The starting design is a 74-residue minibinder that lays two helices against its target, an RNA polymerase sigma factor, or possibly one domain of it.

Target sequence: MTDDEFEEFYAHSVKDLVGQVYLMTGDLHEAQDVVQEAFVRAWGRRARLRREAGPEAWIRTVAWRLAVSRWRRGRRAGEAWRLHSGGHPGAAHGPDPSSVALVDALRLLSERQRRVAVLHYVCDLTVEQVAAETGLSTGTVKTHLSRARAALRPHLTSEEDQGV

Starting binder: VEEEFARIRARFARRLDALDRRVNRVLPLLLDDPGNEEIPKDFRDVARDQVRYAIDEAAFLQAEAAYLARRARQ

Predicted structure:
């Protein structure tokens, strides 16, 4: 990509990519940070990137790897995740907002299940495309999607006034 | 200014409640009825609106914190 093509790619894609990574990680601040770092790395190699080759997948993959690396380095990153993605603690009125937010529903999934579910349902990727982006087999992707659906189903049928 | 912050918070609370109802309606349908092509589009729309809500709320909370920090220094 030329400098102008890269700047146009950034301007047209950064908001969507932050959102997609946010749904995968559940921490908006972290998603912004890892997506910006991924774009910085993509800038350094922009001559080898092609707009028609779907550079969004490369950005998501780099951002995801950065997020996973941060979680493995620090217990505080895991606690910050809960604080940021859990919303406002101690709400005394009405249903708990975290029990109804899409991000909180996705928190019931393992990190791999959540990545696969977001790629398939939010990014509208086929099983084959998810497999290509993640390096998983199509069979493994299908297993993750099946497990994601099973994990989400009890949450959706629970009585809210029953405490879950 | 504090009154305006309270009004903005009330608006965010109503917006979150509306998003909550949409998620609770659409997500079970997505999991149970993959053959309806309108449900996947509706789910992507809800996901986009949830993300927009989070971005807008974070920007508001940051602005509120900056204001309160300036007040505390005076």
């Amino acid at each position: 990509m030329t400098d102008d093509e890269f700047e146009e790619f950034y301007a047209h894609s950064v908001k969507d990519l932050v959102g997609q990574v946010y749904l995968m990680t559940g921490d908006l601040h972290e998603a912004q940070d890892v997506v910006q770092e991924a774009f910085v790395r993509a800038w350094g190699r922009r001559a080898r990137l092609r707009r028609e080759a779907g550079p969004e997948a490369w950005i998501r993959t780099v951002a995801w790897r950065l997020a996973v690396s941060r979680w493995r380095r620090g217990r505080r990153a895991g606690e910050a995740w809960r604080l940021h993605s859990g919303g406002h603690p101690g709400a005394a009125h009405g249903p708990d907002p975290s029990s109804v937010a899409l991000v909180d529903a996705l928190r019931l999934l393992s990190e791999r299940q959540r990545r696969v579910a977001v790629l398939h349902y939010v990014c509208d990727l086929t099983v084959e495309q998810v497999a290509a982006e993640t390096g998983l087999s199509t069979g493994t992707v299908k297993t993750h999607l099946s497990r994601a659906r099973a994990a989400l189903r009890p949450h959706l049928t629970s009585e809210e006034d029953q405490g879950v | 200014v504090e009154e305006e912050f309270a009004r903005i918070r009330a608006r965010f609370a109503r917006r979150l409640d509306a998003l909550d109802r949409r998620v609770n309606r659409v997500l079970p349908l997505l999991l149970d009825d993959p053959g309806n092509e309108e449900i996947p589009k509706d789910f992507r729309d809800v996901a986009r609106d949830q993300v927009r809500y989070a971005i807008d709320e974070a920007a508001f909370l940051q602005a509120e914190a900056a204001y309160l920090a300036r007040r505390a220094r005076q």

The binder's first helix rests on the target's Tyr121 and the stretch from Arg149 to Leu156. Its second runs past the target's Val122, Asp124 and Leu102 toward Gly19, Tyr22, Leu23 and Leu28. Each candidate modifies the best design so far, the incumbent. Nothing here is measured: the structures are computed, and each effect is judged from the predicted interface.

## Candidate 1: position 31

We begin with leucine 31 to tyrosine. This first-helix leucine lies against the target's Arg149 and Leu152, and its backbone hydrogen-bonds to Arg153.

The replacement is expected to hurt. Tyrosine touches only Arg153, and binder Asp32 loses its salt bridge to that residue. The ring probably fits poorly where the smaller leucine nestles.

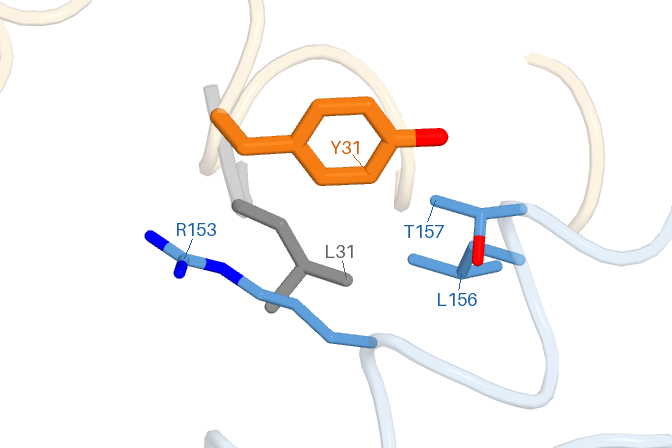
Leucine 31 to tyrosine near the target's Arg153, Leu156 and Thr157, with the old binder overlaid on the new pose, the old side chain gray, the new one orange and target residues blue. These views use one predicted model apiece and draw its polar contacts as dashes; the text goes by what most predictions agree on, which may be fewer bonds.

## Candidate 2: position 57

Next comes glutamate 57 to arginine, at a second-helix position with no consistent target contact.

We expect this to hurt. Arginine reaches Pro97 and Ser98 in a target loop, so added contact alone does not explain the result.

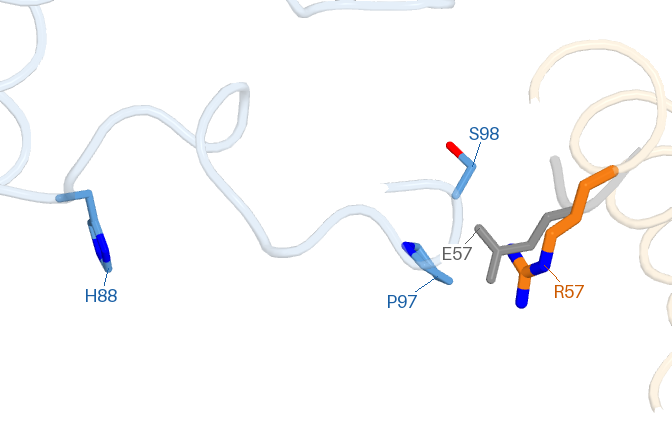
Glutamate 57 to arginine, with the target's His88, Pro97 and Ser98.

## Candidate 3: position 52

Now take arginine 52 to threonine. The arginine, on the second helix, holds its positive charge close to the target's Lys15, which is also positive.

This one is expected to help, and it becomes the incumbent. Threonine makes no lasting contact, so the benefit likely comes from removing repulsion.

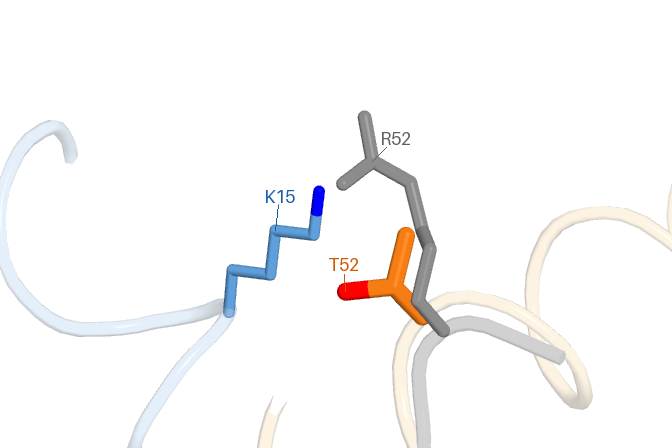
Arginine 52 to threonine beside the target's Lys15.

## Candidate 4: position 44

Here we try arginine 44 to histidine. This second-helix arginine leans on the target's Val122 and forms a salt bridge with Asp124.

Histidine is expected to hurt. It still touches Asp124 but gives up both Val122 and the bridge, presumably because it is shorter and mostly uncharged. New contacts from binder Ile39 and Glu57 apparently cannot compensate.

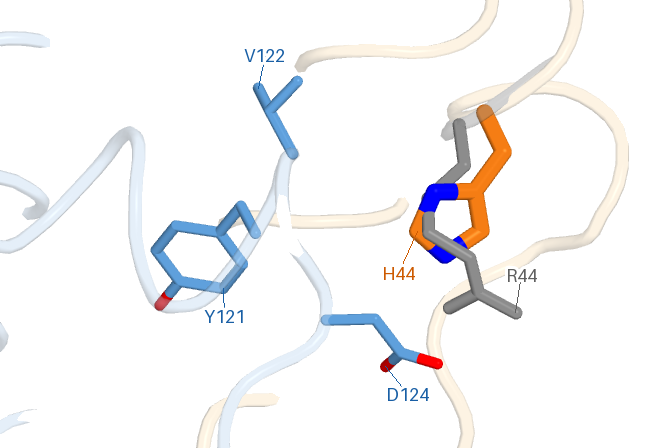
Arginine 44 to histidine, with the target's Tyr121, Val122 and Asp124.

## Candidate 5: position 57

The replacement is glutamate 57 to lysine. In the current incumbent, the glutamate just grazes the target's Pro97 and Ser98.

The expectation is that lysine hurts, even though it and binder Ala54 both meet Ser98. Given the arginine result, positive charge may be unwelcome here, though the contacts do not show why.

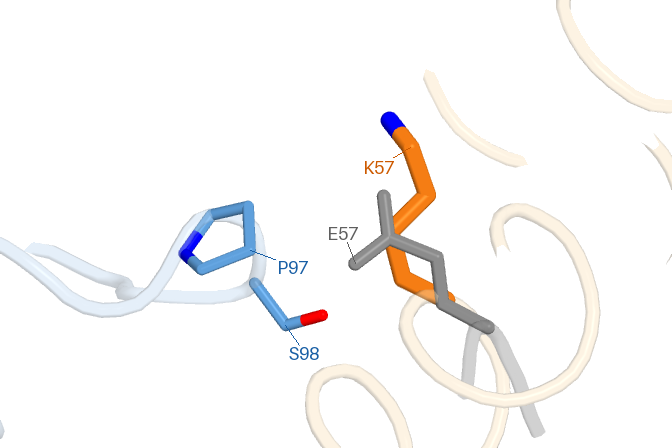
Glutamate 57 to lysine near the target's Pro97 and Ser98.

## Candidate 6: positions 31 and 55

Two replacements come together: leucine 31 to valine and isoleucine 55 to methionine. The leucine sits against the target's Arg149 and Leu152, and the second-helix isoleucine against Leu28.

The pair is expected to hurt. Valine shifts to Arg153 and Leu156 and loses the backbone hydrogen bond, while methionine keeps Leu28 and adds Lys15 and Val18. Valine may be too short, but we cannot separate the two effects.

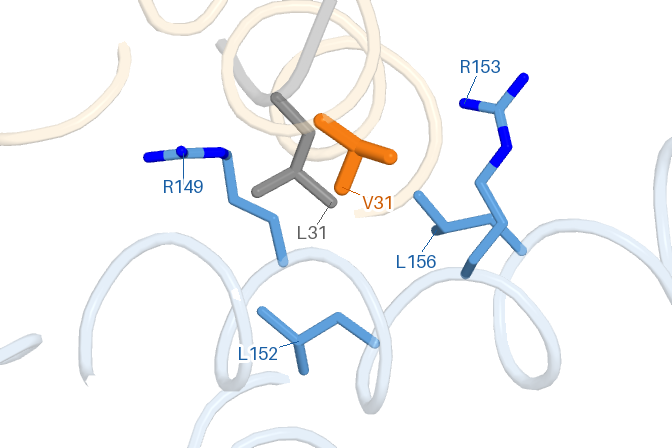
Leucine 31 to valine, with the target's Arg149, Leu152, Arg153 and Leu156.

## Candidate 7: position 55

Consider isoleucine 55 to tyrosine, at the position touching the target's Leu28.

Tyrosine is expected to hurt. It trades Leu28 for Lys15 and Val18, the binder shifts, and binder Gln50 loses a hydrogen bond to the backbone of target Leu102. Perhaps the ring is too bulky for the original pose.

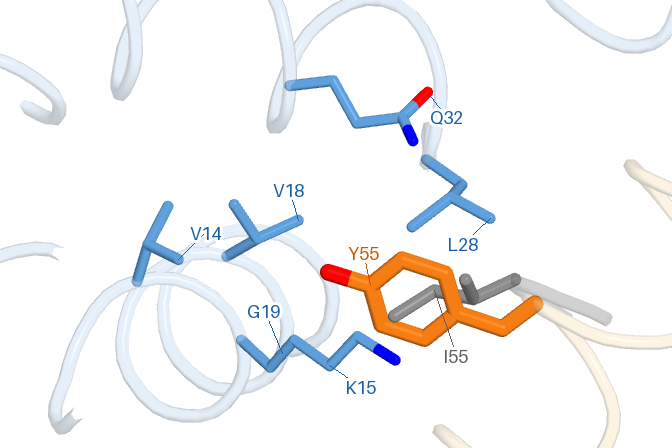
Isoleucine 55 to tyrosine among target residues including Lys15, Val18 and Leu28.

## Candidate 8: position 20

On the first helix, we have aspartate 20 to glutamate. The aspartate rests on the target's Ala101 and hydrogen-bonds to its backbone.

This is expected to hurt badly. Glutamate finds no stable partner, and the salt bridge from binder Asp32 to target Arg153 disappears too. The charge is unchanged, so the extra carbon probably spoils the hydrogen-bond geometry.

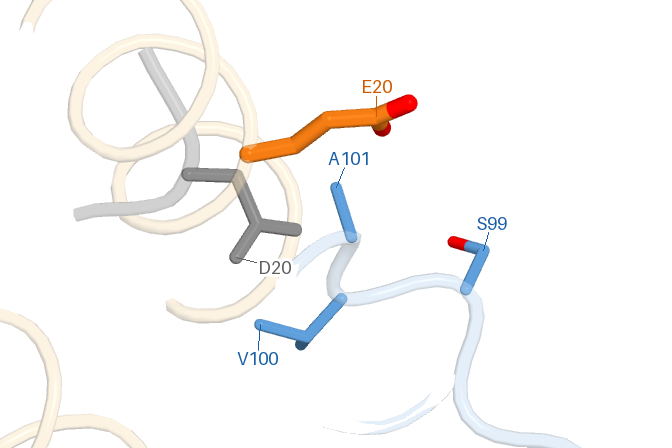
Aspartate 20 to glutamate beside the target's Ser99, Val100 and Ala101.

## Candidate 9: position 40

We turn to proline 40 to arginine. The proline, early in the second helix, has no regular contact with the target.

Arginine is expected to help, and we carry it forward. It lies along the target's His120 and Tyr121, hydrogen-bonds to the side chain and backbone of His120, and forms a salt bridge with Asp124. Binder Pro34 also settles against target Tyr121 and Arg149. A long, positive hydrogen-bond donor seems well matched to this patch.

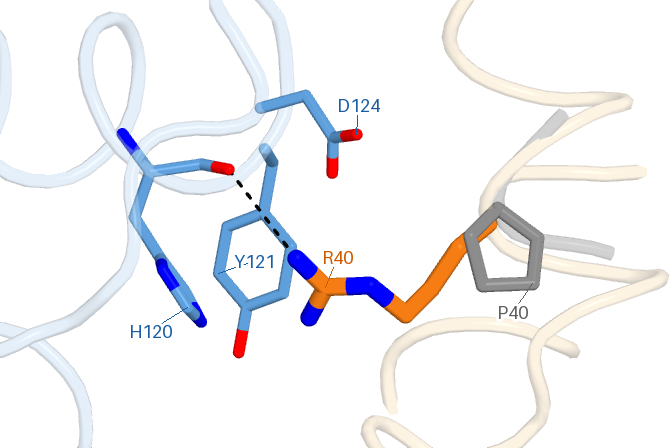
Proline 40 to arginine, with the target's His120, Tyr121 and Asp124.

## Candidate 10: position 20

This time it is aspartate 20 to asparagine, at the position bonded to the backbone of target Ala101.

We expect little difference, and the incumbent stays. Asparagine keeps the Ala101 contacts and adds a hydrogen bond to the backbone of target Ser99, while binder Tyr53 leaves target Val100. Set beside glutamate, this suggests that length matters more than charge.

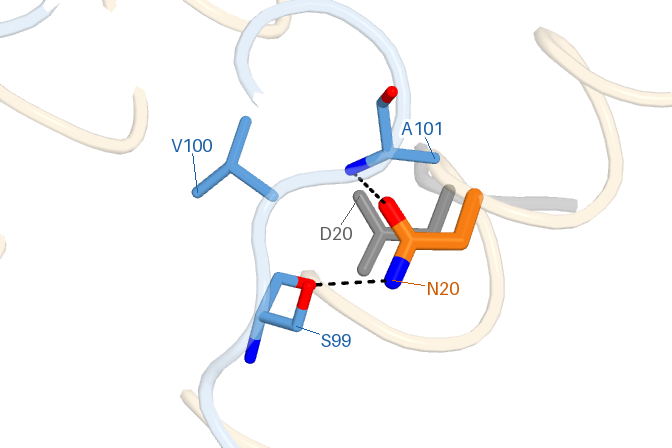
Aspartate 20 to asparagine beside the target's Ser99, Val100 and Ala101.

## Candidate 11: position 62

Farther along the second helix is glutamine 62 to arginine. The glutamine has no persistent target partner.

The expected effect is neutral, so the replacement is dropped. Arginine finds no partner either, and despite some rearranged contacts elsewhere, this position probably lies outside the interface.

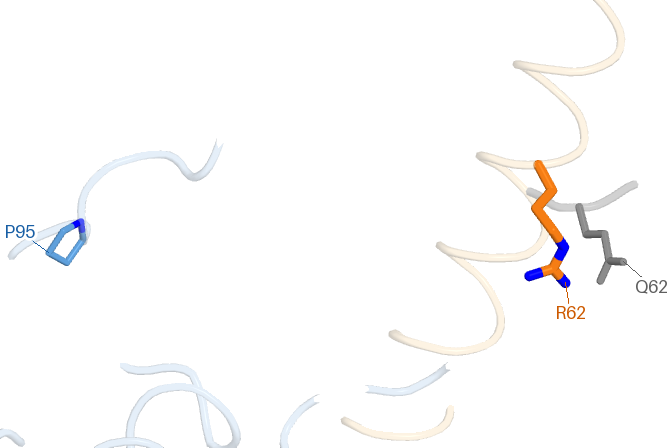
Glutamine 62 to arginine, shown with the target's Pro95.

## Candidate 12: positions 24 and 52

This candidate combines asparagine 24 to tyrosine with threonine 52 to phenylalanine. The first-helix asparagine only brushes the target's Ala101, as the threonine does Lys15.

Together they are expected to help, and both enter the incumbent. Tyrosine spans the target's Ala101 and Leu156, phenylalanine covers Lys15 and Asp16, and binder Arg48 gains a salt bridge to Asp16. The rings plausibly fill unused space, although neither can be credited alone.

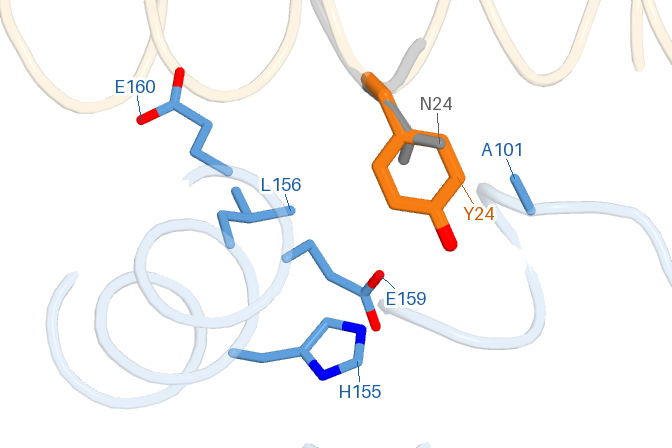
Asparagine 24 to tyrosine, with target residues including Ala101, His155 and Leu156.

## Candidate 13: positions 32 and 51

Now we pair aspartate 32 to glutamate with valine 51 to histidine. The aspartate is only marginally in touch with the target's Arg153, while the second-helix valine sits against Gly19, Tyr22 and Leu23.

The combination is expected to hurt. Glutamate remains marginal, and histidine keeps only Gly19. A polar ring on this hydrophobic patch is the likelier cause, though it is not tested alone.

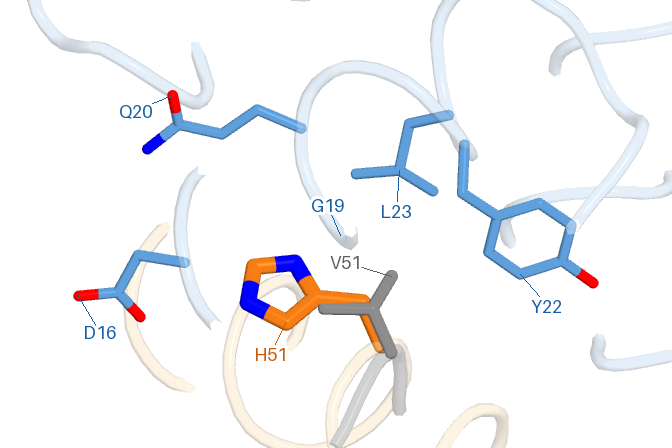
Valine 51 to histidine among target residues including Gly19, Tyr22 and Leu23.

## Candidate 14: position 52

Next is phenylalanine 52 to tyrosine, where the ring lies over the target's Lys15 and Asp16.

It is expected neither to help nor to hurt appreciably, and phenylalanine stays. Tyrosine keeps both contacts and hydrogen-bonds to Asp16, a bond that may merely replace bonds to water.

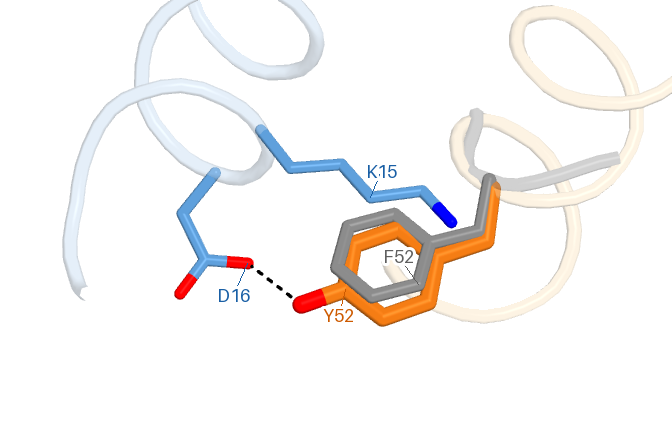
Phenylalanine 52 to tyrosine beside the target's Lys15 and Asp16.

## Candidate 15: position 31

We revisit leucine 31 to tyrosine in the current incumbent. Leucine now touches the target's Arg149, Leu152, Arg153 and Leu156, with its backbone bonded to Arg153.

Once again, it is expected to hurt. Tyrosine keeps the arginines, with the backbone bond moving to Arg149, but loses the leucines. Binder Tyr24 also leaves target Leu156. This site appears to prefer leucine's shape.

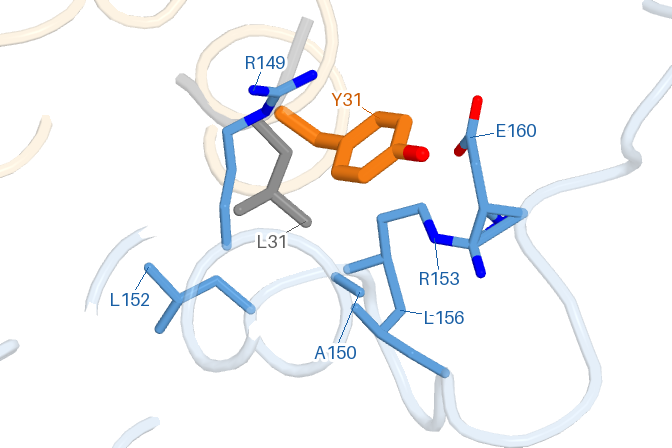
Leucine 31 to tyrosine, with target residues including Arg149, Leu152, Arg153 and Leu156.

## Candidate 16: positions 40 and 48

Here arginine 40 to tyrosine accompanies arginine 48 to isoleucine. Binder Arg40 engages the target's His120, Tyr121 and Asp124, while Arg48, also on the second helix, pairs with target Asp16.

We expect these to hurt severely. Tyrosine hydrogen-bonds to Asp124 and the His120 backbone, but isoleucine makes no sustained contact. Both salt bridges are gone, which likely explains much of the loss.

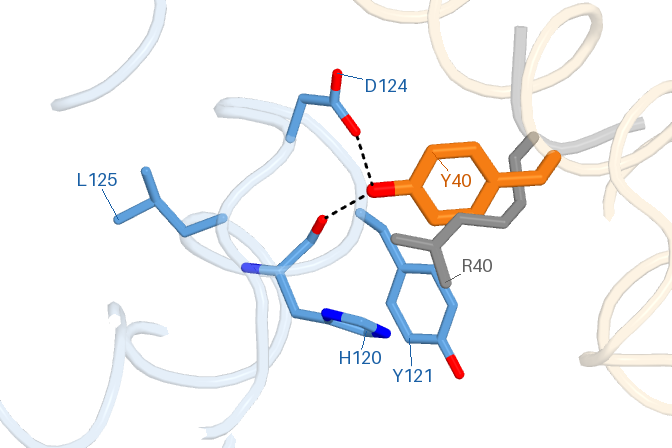
Arginine 40 to tyrosine, with the target's His120, Tyr121, Asp124 and Leu125.

## Candidate 17: positions 40 and 53

Arginine 40 to tyrosine now comes with tyrosine 53 to serine. The arginine bridges to target Asp124, and the second-helix tyrosine rests on target Val100.

This pairing is expected to hurt. The new tyrosine offers Asp124 a hydrogen bond in place of the bridge, and serine does not hold Val100. Binder Leu16 and Val23 also lose target Val100 and Ala101, respectively. Either replacement could be responsible.

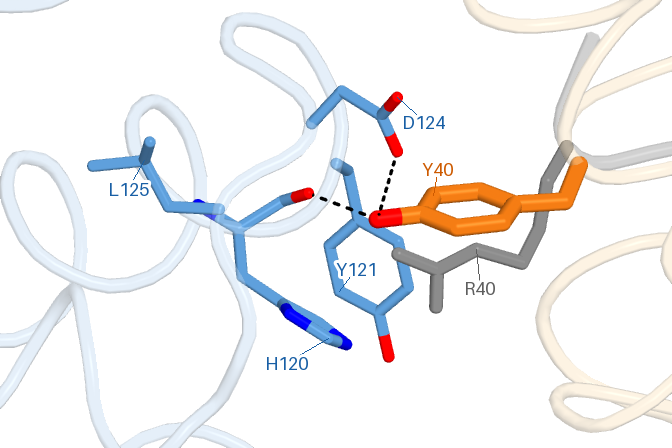
Arginine 40 to tyrosine near the target's His120, Tyr121 and Asp124.

## Candidate 18: positions 43 and 52

Take phenylalanine 43 to lysine with phenylalanine 52 to glutamate. On the second helix, the first ring contacts the target's Leu102 and Tyr121, and the other covers Lys15 and Asp16.

The pair is expected to hurt greatly. The binder can no longer be placed reliably, so there are no new contacts to read. Lysine may bring charge into a hydrophobic site, and glutamate may repel Asp16, but these are inferences.

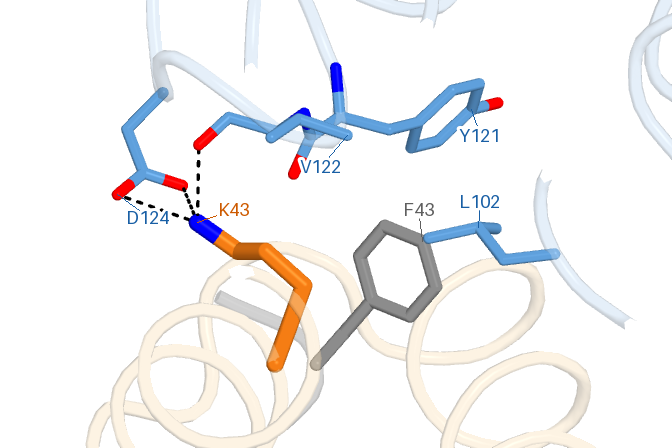
Phenylalanine 43 to lysine, with the target's Leu102, Tyr121, Val122 and Asp124.

## What this target wants

The best design overall is candidate 12: VEEEFARIRARFARRLDALDRRVYRVLPLLLDDPGNEEIRKDFRDVARDQVFYAIDEAAFLQAEAAYLARRARQ

Relative to the start, it carries asparagine 24 to tyrosine, proline 40 to arginine, and arginine 52 to phenylalanine by way of threonine. Its interface is confidently modelled and predicted to be far better.

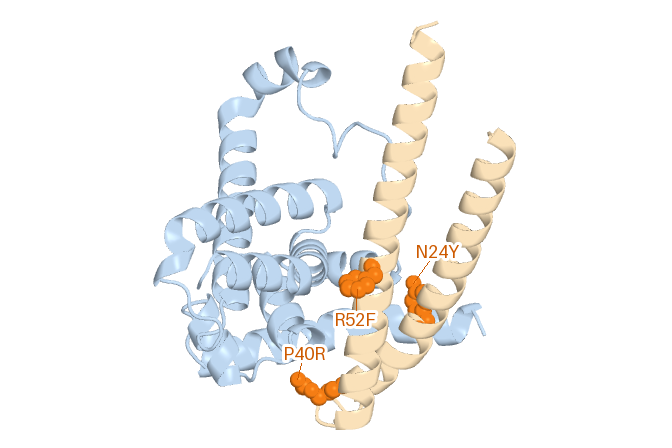
The final complex, with the target pale blue, the binder pale orange and side chains that differ from the start as orange spheres.

The predictions favor well-fitted hydrophobic side chains: binder Leu31 against target Leu152 and Leu156, and Ile55 near target Val18. Paired replacements suggest also keeping binder Phe43 on target Leu102 and Tyr121, Val51 on target Tyr22 and Leu23, and Tyr53 on target Val100. Aromatic rings are favored together at binder positions 24 and 52, with phenylalanine or tyrosine serving at 52.

For polar contacts, they favor arginines at binder positions 40 and 44 facing target Asp124, and probably at 48 facing target Asp16. Binder position 20 needs a short hydrogen-bonding side chain, aspartate or asparagine, for the backbone of target Ala101.

The predictions argue against glutamate at binder position 20, tyrosine at 31 or 55, and positive charge at 57 or, beside the target's Lys15, at 52.